# Substitutions in a minibinder against TnpV

The target is a TnpV protein from Streptomycetaceae, and the sequence used here may represent one domain of it.

Target sequence: MASITPEPDPAAGHSFTPPTRWPGAVQPPDSPGFEQSAKAWLFDLAPARWQYEDVLHKNPAELARMVRLQLEGDIAAMQTGLRALRDSLMPHKATRGEIGAHPGTADVYAREKAWACAMRDQVKLIEEALIAVCKSSRRQPATGAGIRRRPPLPGPRPMGE

Starting minibinder, 63 residues: NEELERVLRELRAAFRALFKKHGGPDGMRDAKLADPDAPEVRRIEELDEARPLLYYLIRRAAA

Co-folded model of the target and the binder:
């Protein structure tokens, strides 16, 4: 097990960033339990107060969008903090007698940003899948009510499909 | 992390019980407004408060 020799640089131009992993708690998108498992996973990430919002229970793609946007905000905030920290540690600013951020804070910003990025990427996968499932449902007509009311055509049906 | 998974499981169960008792999210919201000190509401708030700390500890340990 220890001595595996994969090609470390398999192709020029290929990214070595691993693909975002599908969250283990969420069933595959073609599974009947996909939407419910996705919703449960998203509510695990969301503030608990969002569970009181009926519109989010009924529209999991919107729930996913809101969770993603919250994480995007977290990422932006951490990036802003890193930039401000770098600026406050410049030598000319340090000599002005200002109390700036401690240098150890950079690790905290970096960890928080990295975690938010990883979670945002997973939420984005689920959001895209929820949107795709929603589009498939919209393309299909309502079952039974409007489609079978009238004879489909006076003309012939060309085949027995 | 087992403690986070336990808190998430309990939070889901607590909301599921409220949903069943009050007939959905609107009913749950009305019940909370009517009695914000109900024991089941306070349990949800306690579990929700613990969640960010557990996520943070996992992030801290993974670095």
């Amino acid at each position: 097990m220890a001595s595996i020799t994969p090609e470390p640089d398999p192709a020029a131009g290929h990214s070595f960033t691993p693909p975002t992993r599908w969250p283990g708690a969420v069933q595959p998108p073609d599974s009947p339990g996909f939407e419910q498992s996705a919703k449960a996973w998203l509510f695990d990430l969301a503030p608990a107060r969002w569970q009181y919002e009926d519109v989010l229970h009924k529209n999991p793609a919107e729930l996913a969008r809101m969770v993603r946007l919250q994480l995007e905000g977290d990422i932006a905030a951490m990036q802003t903090g890193l930039r401000a920290l770098r600026d406050s540690l410049m030598p000319h600013k340090a000599t002005r007698g200002e109390i700036g951020a401690h240098p150890g804070t950079a690790d905290v910003y970096a960890r928080e940003k990295a975690w938010a990025c990883a979670m945002r990427d997973q939420v984005k996968l689920i959001e895209e899948a929820l949107i795709a499932v929603c589009k498939s449902s919209r393309r299909q007509p309502a079952t039974g009510a409007g489609i079978r009311r009238r004879p489909p055509l006076p003309g012939p049906r060309p085949m027995g499909e | 992390n087992e403690e986070l998974e336990r808190v998430l499981r309990e939070l889901r169960a607590a909301f599921r019980a409220l949903f069943k008792k009050h007939g959905g999210p609107d009913g749950m919201r009305d019940a909370k407004l009517a009695d914000p000190d109900a024991p089941e509401v306070r349990r949800i708030e306690e579990l929700d408060e613990a969640r960010p700390l557990l996520y943070y500890l996992i992030r801290r340990a993974a670095a």

The site is mostly helical, comprising target residues from A40 to H57 and a second patch at R111, E112 and W115. The binder faces it with three helices. All structures and binding changes described here are computational predictions rather than experimental observations. Each trial makes one or more substitutions in the working design, the best one so far, and is compared with it.

## Helices 1 and 3 at the center of the site

Trial 1 combines F to L at position 15 with D to E at position 48. Binder F15 rests against target A48, Q51 and Y52, while binder D48 touches target A48 and hydrogen-bonds to its backbone. The pair is computed to be strongly unfavorable and is dropped. No reliable bound structure emerges, and this trial cannot separate the two effects.

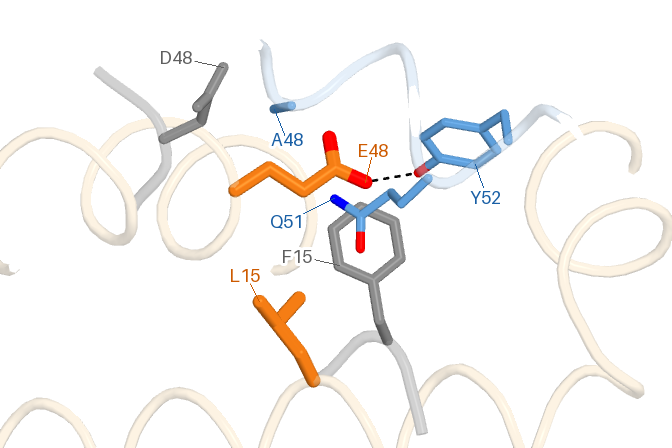
F to L at position 15 and D to E at position 48, with old side chains in gray, new ones in orange and target A48, Q51 and Y52 in blue. The close-ups each come from a single predicted structure, whose polar contacts are dashed; the discussion ignores those that don't recur across predictions.

Trial 2 makes V to F at position 41, which has no persistent target contact, and Y to F at position 55, which hydrogen-bonds to the backbone of target D44. The variant is predicted to bind better and becomes the working design. Binder F55 lies against target I4 and L45, and F41 grazes target Y52. Binder F19 also gains contact with target H57, and binder R51 a hydrogen bond to the backbone of target F43. A ring without a hydroxyl may suit the nonpolar neighbors of position 55, but neither substitution can be credited alone.

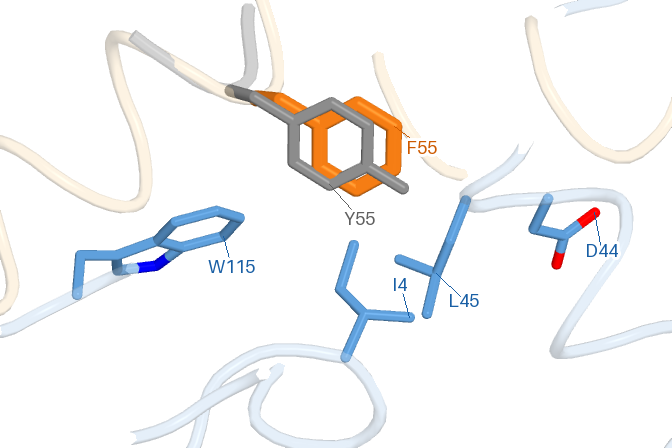
Y to F at position 55, with target I4, D44, L45 and W115.

Trial 3 changes F to I at position 15, replacing the ring that meets target A48, Q51 and Y52. The predicted loss is large, and F15 stays. The variant cannot be placed on the target with confidence, suggesting that a smaller, branched side chain cannot replace the broad aromatic face.

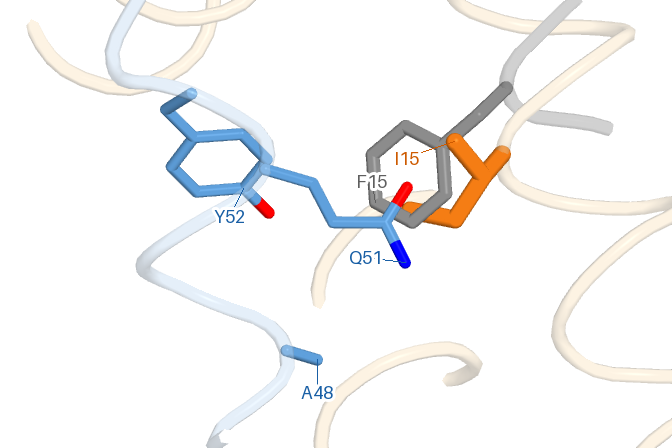
F to I at position 15, with target A48, Q51 and Y52.

Trial 4 pairs F to L at position 15 with F to Q at position 19. The first ring contacts target A48, Q51 and Y52, and the second target H57. Together the substitutions are expected to hurt greatly, and neither is kept. There is no dependable model of the complex, perhaps because two neighboring rings are removed from one helix face.

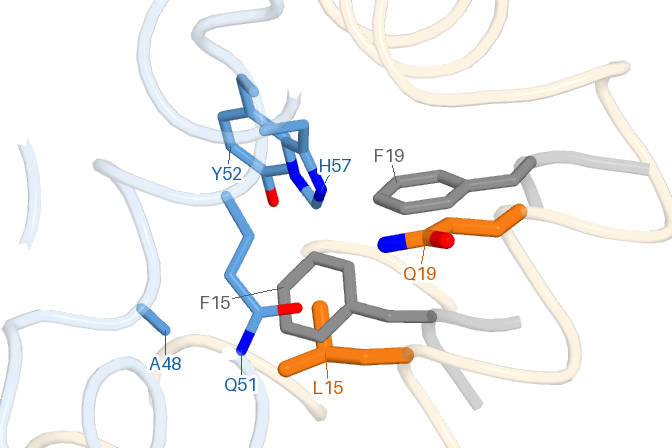
F to L at position 15 and F to Q at position 19, with target A48, Q51, Y52 and H57.

Trial 5 repeats F to L at position 15 and D to E at position 48, now with binder F41 and F55 present. Both original residues touch target A48, and F15 also meets target Q51 and Y52. The pair is predicted to be highly deleterious and is discarded. Again no binding arrangement is well defined, so the trial 2 substitutions apparently cannot compensate.

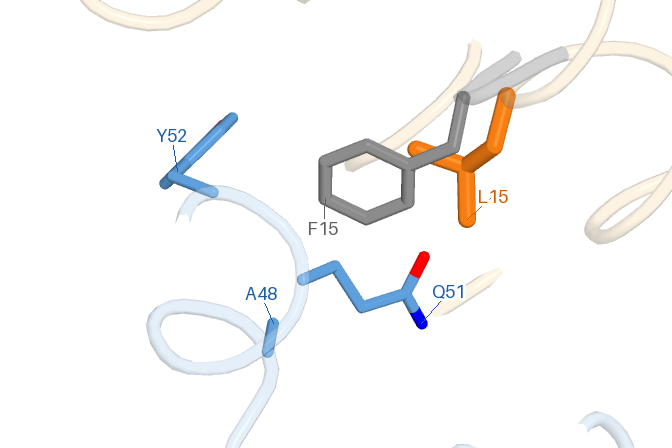
F to L at position 15, with target A48, Q51 and Y52.

Trial 6 substitutes R to K at position 51, where arginine hydrogen-bonds to the backbone of target F43, D44 and A46. The result is a predicted gain, and K51 is carried forward. Lysine keeps the bonds to target D44 and A46 but loses that to F43. Its compact charged tip may fit this backbone more easily, although the contacts alone do not explain the gain.

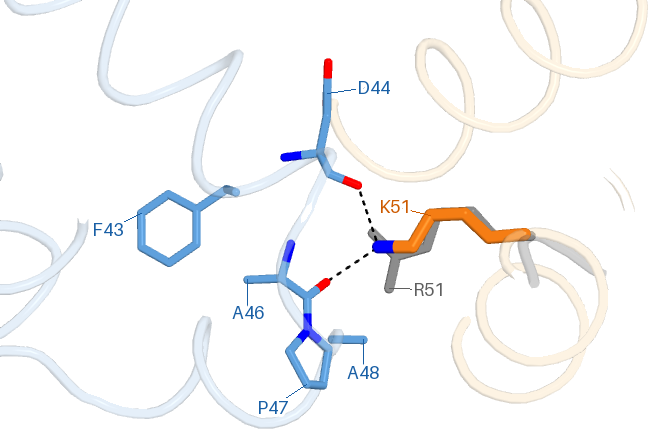
R to K at position 51, with target F43, D44, A46, P47 and A48.

Trial 7 makes D to N at position 48, whose aspartate hydrogen-bonds to the backbone of target A48. This variant is predicted to bind worse, so aspartate remains. Asparagine still touches target A48 but loses the bond, plausibly because a neutral amide is a weaker acceptor for a backbone NH than a carboxylate is.

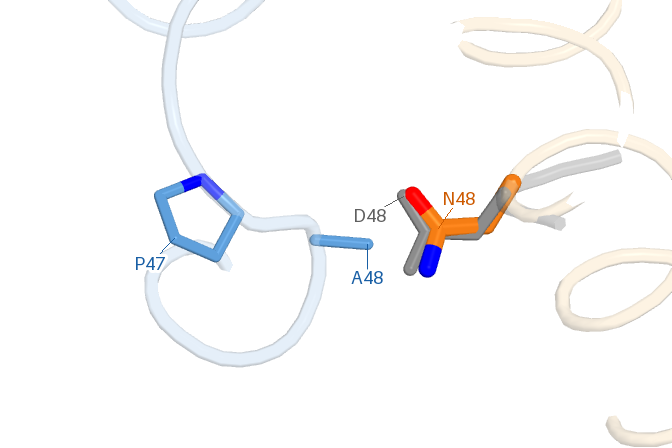
D to N at position 48, with target P47 and A48.

Trial 8 joins F to S at position 15 with R to Q at position 60. Binder F15 covers target A48, Q51 and Y52, and binder R60 lies against the similarly charged target R111. A large predicted loss follows, and both are rejected. With no trustworthy bound structure, the cause is uncertain, but replacing the ring with a small polar group probably outweighs any relief of charge repulsion.

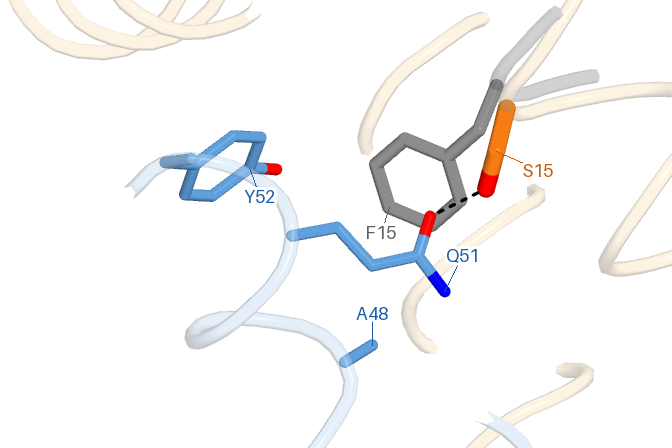
F to S at position 15, with target A48, Q51 and Y52.

## The periphery and helix 2

Trial 9 changes L to G at position 18, a helix 1 residue with no consistent target contact. The substitution is computed to be favorable and enters the working design. Glycine has no steady contact either, but neighboring binder F19 now reaches target Q51. Glycine usually destabilizes helices, so a local adjustment that benefits F19 is only a tentative explanation.

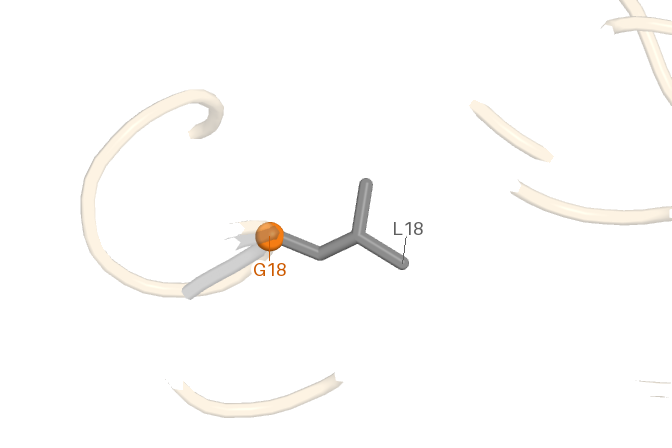
L to G at position 18, with the old binder superimposed on the new pose and no target residue near enough to draw.

Trial 10 makes A to Q at position 63, where the binder's C terminus brushes target R111. It is predicted to be neutral, and alanine is retained. Glutamine makes the same marginal contact, so the added length seems to offer little at this chain end.

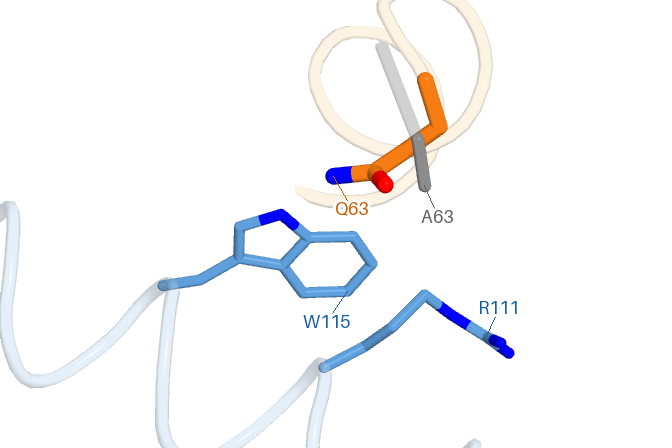
A to Q at position 63, with target R111 and W115.

Trial 11 substitutes M to L at position 28, which leans on target Y52 from helix 2. Predicted binding is essentially unchanged, and methionine stays. Leucine preserves the contact, suggesting that either nonpolar side chain can cover this part of the tyrosine.

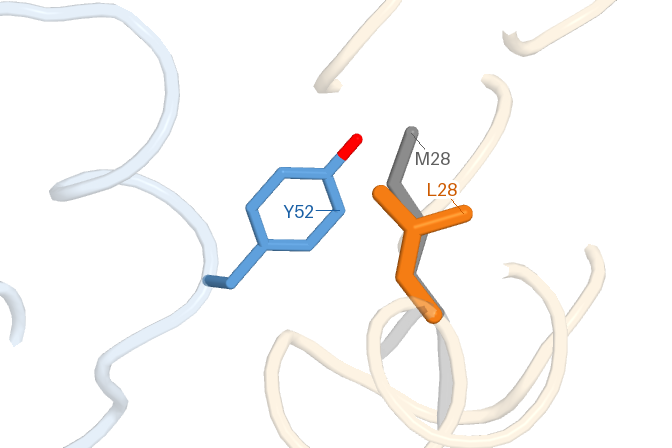
M to L at position 28, with target Y52.

## Along helix 1 and the flanking contacts

Trial 12 combines L to K at position 8 with R to Y at position 59. Binder L8 touches target I4 and D44, while binder R59 forms a salt bridge with target E112 and rests on W115. The variant is predicted to bind far worse and is set aside. K8 retains only target D44, and Y59 only target W115. Binder F19 and R60 lose their packing against target Q51 and R111, respectively, although binder R29 gains a salt bridge with target E53. The lost nonpolar contact at position 8 and the lost charge pair at position 59 may both contribute.

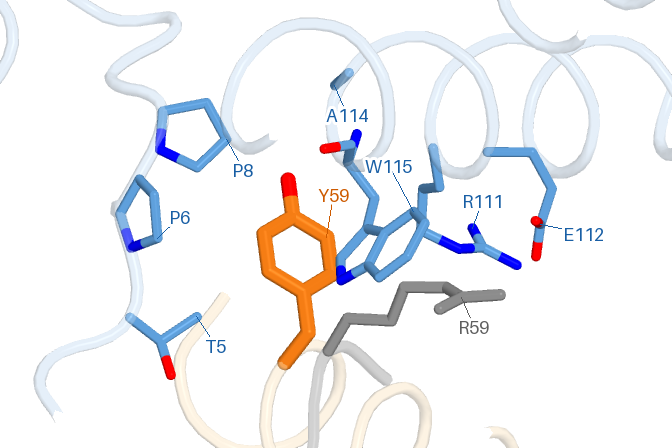
R to Y at position 59, with nearby target residues including R111, E112 and W115.

Trial 13 makes F to I at position 15 and K to A at position 32. Both original residues contact target Y52, and F15 also meets target A48 and Q51. The combination is computed to be very unfavorable and is not adopted. I15 reaches only target Q51, and A32 scarcely meets target Y52. Binder R60 no longer packs against target R111, while binder R29 pairs with target E53. Given trial 3, the missing ring could account for much of the loss.

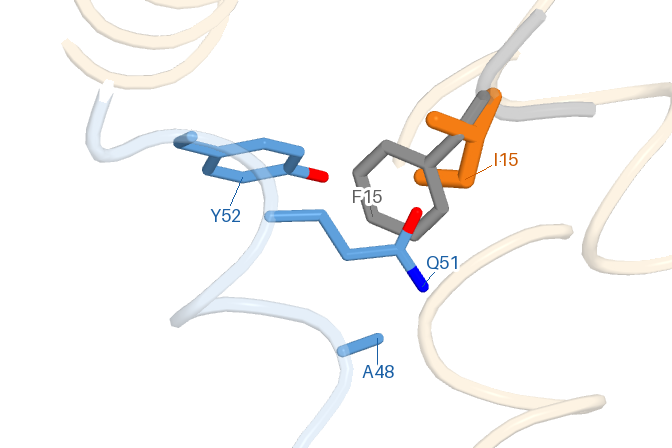
F to I at position 15, with target A48, Q51 and Y52.

Trial 14 changes E to Q at position 5, which lightly contacts target M1 and A2. No appreciable change in binding is predicted, and glutamate remains. Glutamine has no lasting target contact, implying that the original glancing contacts contribute little.

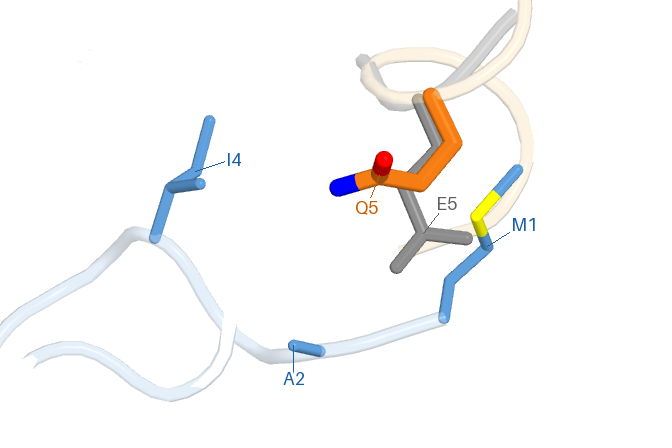
E to Q at position 5, with target M1, A2 and I4.

Trial 15 makes R to A at position 59, removing the side chain that pairs with target E112 and lies on W115. This is expected to hurt, and arginine is kept. Alanine holds neither contact. Binder F55 gains contact with target W115 and binder R29 a salt bridge with target E53, but these apparently do not replace the reach and charge of R59.

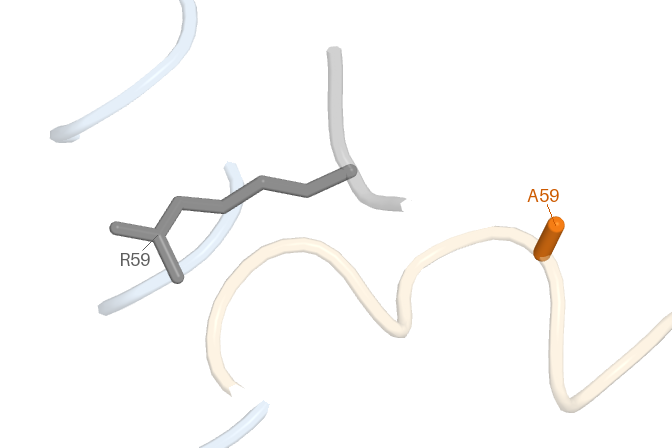
R to A at position 59, with the old binder superimposed on the new pose and no target residue near enough to draw.

Trial 16 substitutes F to Y at position 19, whose ring meets target Q51 and H57. The computed effect is negligible, so phenylalanine stays. Tyrosine remains against target H57 and hydrogen-bonds both to it and to the backbone of target Q51. These bonds may merely repay the cost of taking the hydroxyl out of water.

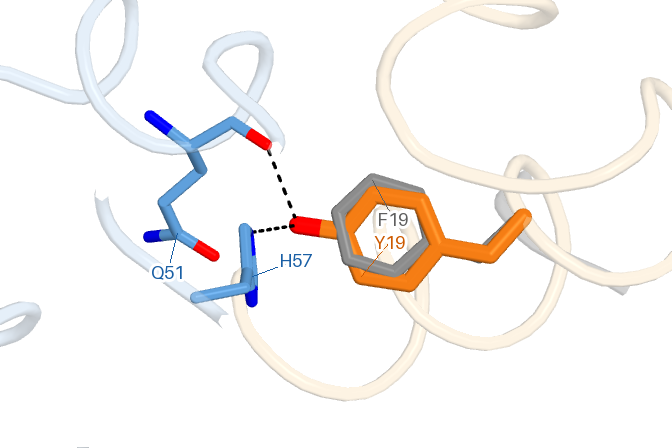
F to Y at position 19, with target Q51 and H57.

Trial 17 pairs L to F at position 8, which contacts target I4 and D44, with R to Y at position 60, which adjoins target R111. The pair is predicted to be deleterious and is dropped. F8 keeps target D44 but loses I4, while Y60 touches target R111 without the charge repulsion. Binder F19 loses target Q51, and binder R29 again pairs with target E53. A poorer fit at position 8 would agree with trial 12, but neither trial isolates it.

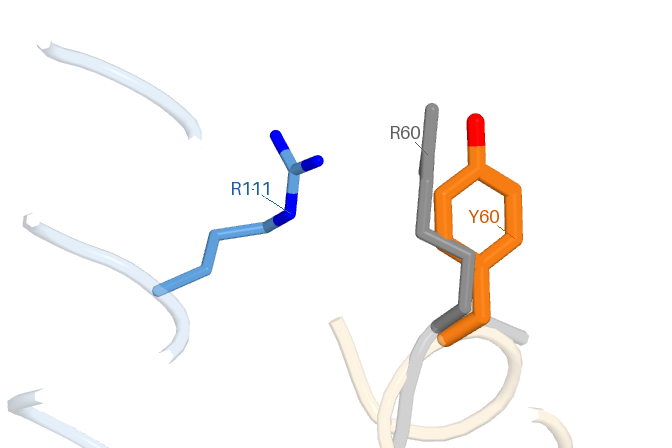
R to Y at position 60, with target R111.

Trial 18 makes E to W at position 5, where glutamate skims target M1 and A2. The variant is predicted to bind about equally well and is not carried forward. Tryptophan settles against target M1, A2 and I4, but added contact with this possibly mobile terminal loop seems to bring little.

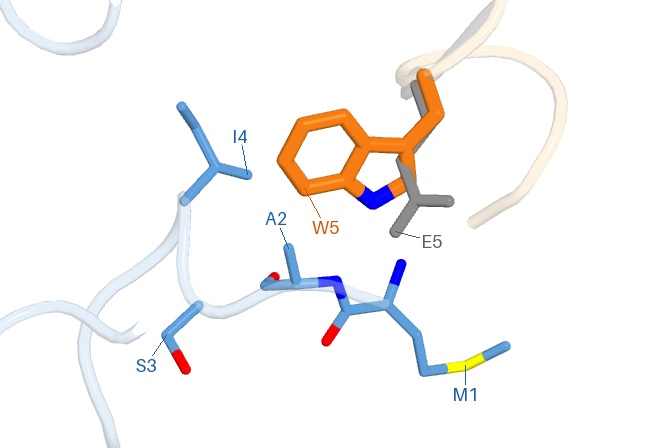
E to W at position 5, with target M1, A2, S3 and I4.

Trial 19 changes D to E at position 48, which touches target A48 and hydrogen-bonds to its backbone. The substitution is computed to be neutral, and aspartate stays. Glutamate preserves both interactions, suggesting that the carboxylate matters more than side-chain length. This also points to F to L at position 15 as the likely source of the losses in trials 1 and 5, although the working design has since changed.

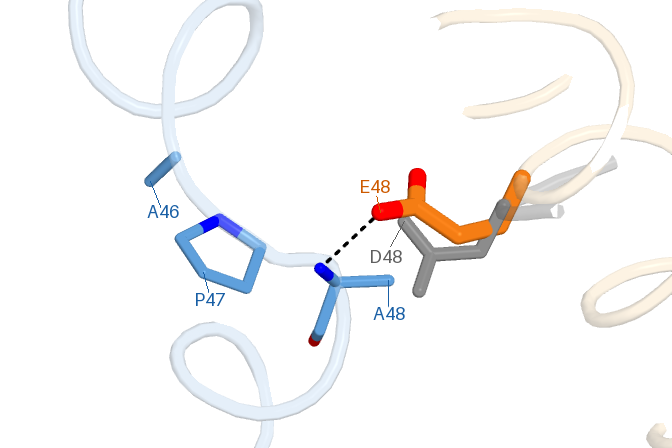
D to E at position 48, with target A46, P47 and A48.

## The interface as a whole

The best design is the working design from trial 9, which is predicted to bind far better than the start. It carries L to G at position 18, V to F at position 41, R to K at position 51 and Y to F at position 55, and its interface is modelled with confidence.

Final sequence: NEELERVLRELRAAFRAGFKKHGGPDGMRDAKLADPDAPEFRRIEELDEAKPLLFYLIRRAAA

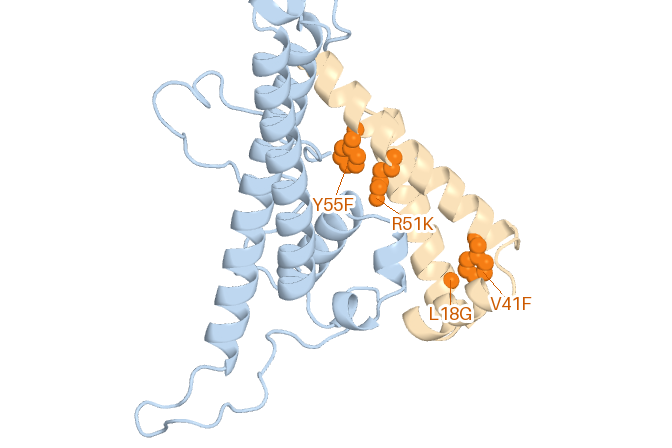
The whole final complex, with the target in pale blue, the binder in pale orange and side chains that differ from the start as orange spheres.

The predictions most strongly favor phenylalanine at binder position 15, against target A48, Q51 and Y52. Beside it, either phenylalanine or tyrosine serves at position 19 against target H57, and either methionine or leucine at position 28 against target Y52. Along helix 3, they favor a carboxylate at position 48 and lysine at position 51 to engage the target backbone, and arginine at position 59 for target E112 and W115. Phenylalanine at position 55, against target I4, T5 and L45, is supported only jointly with binder F41, and the benefit of binder G18 appears indirect. Binder R12, which pairs with target D44, and binder P25 and R29, which meet target Y52, remain untested.

The predictions argue against smaller, nonaromatic residues at position 15, a neutral amide at position 48 and truncation at position 59. Less directly, they favor keeping leucine at position 8 beside target I4. Larger side chains at positions 5 and 63 offer no predicted gain, so preserving the central ring, the backbone hydrogen bonds from positions 48 and 51, and the salt bridge to target E112 takes priority over enlarging the rim.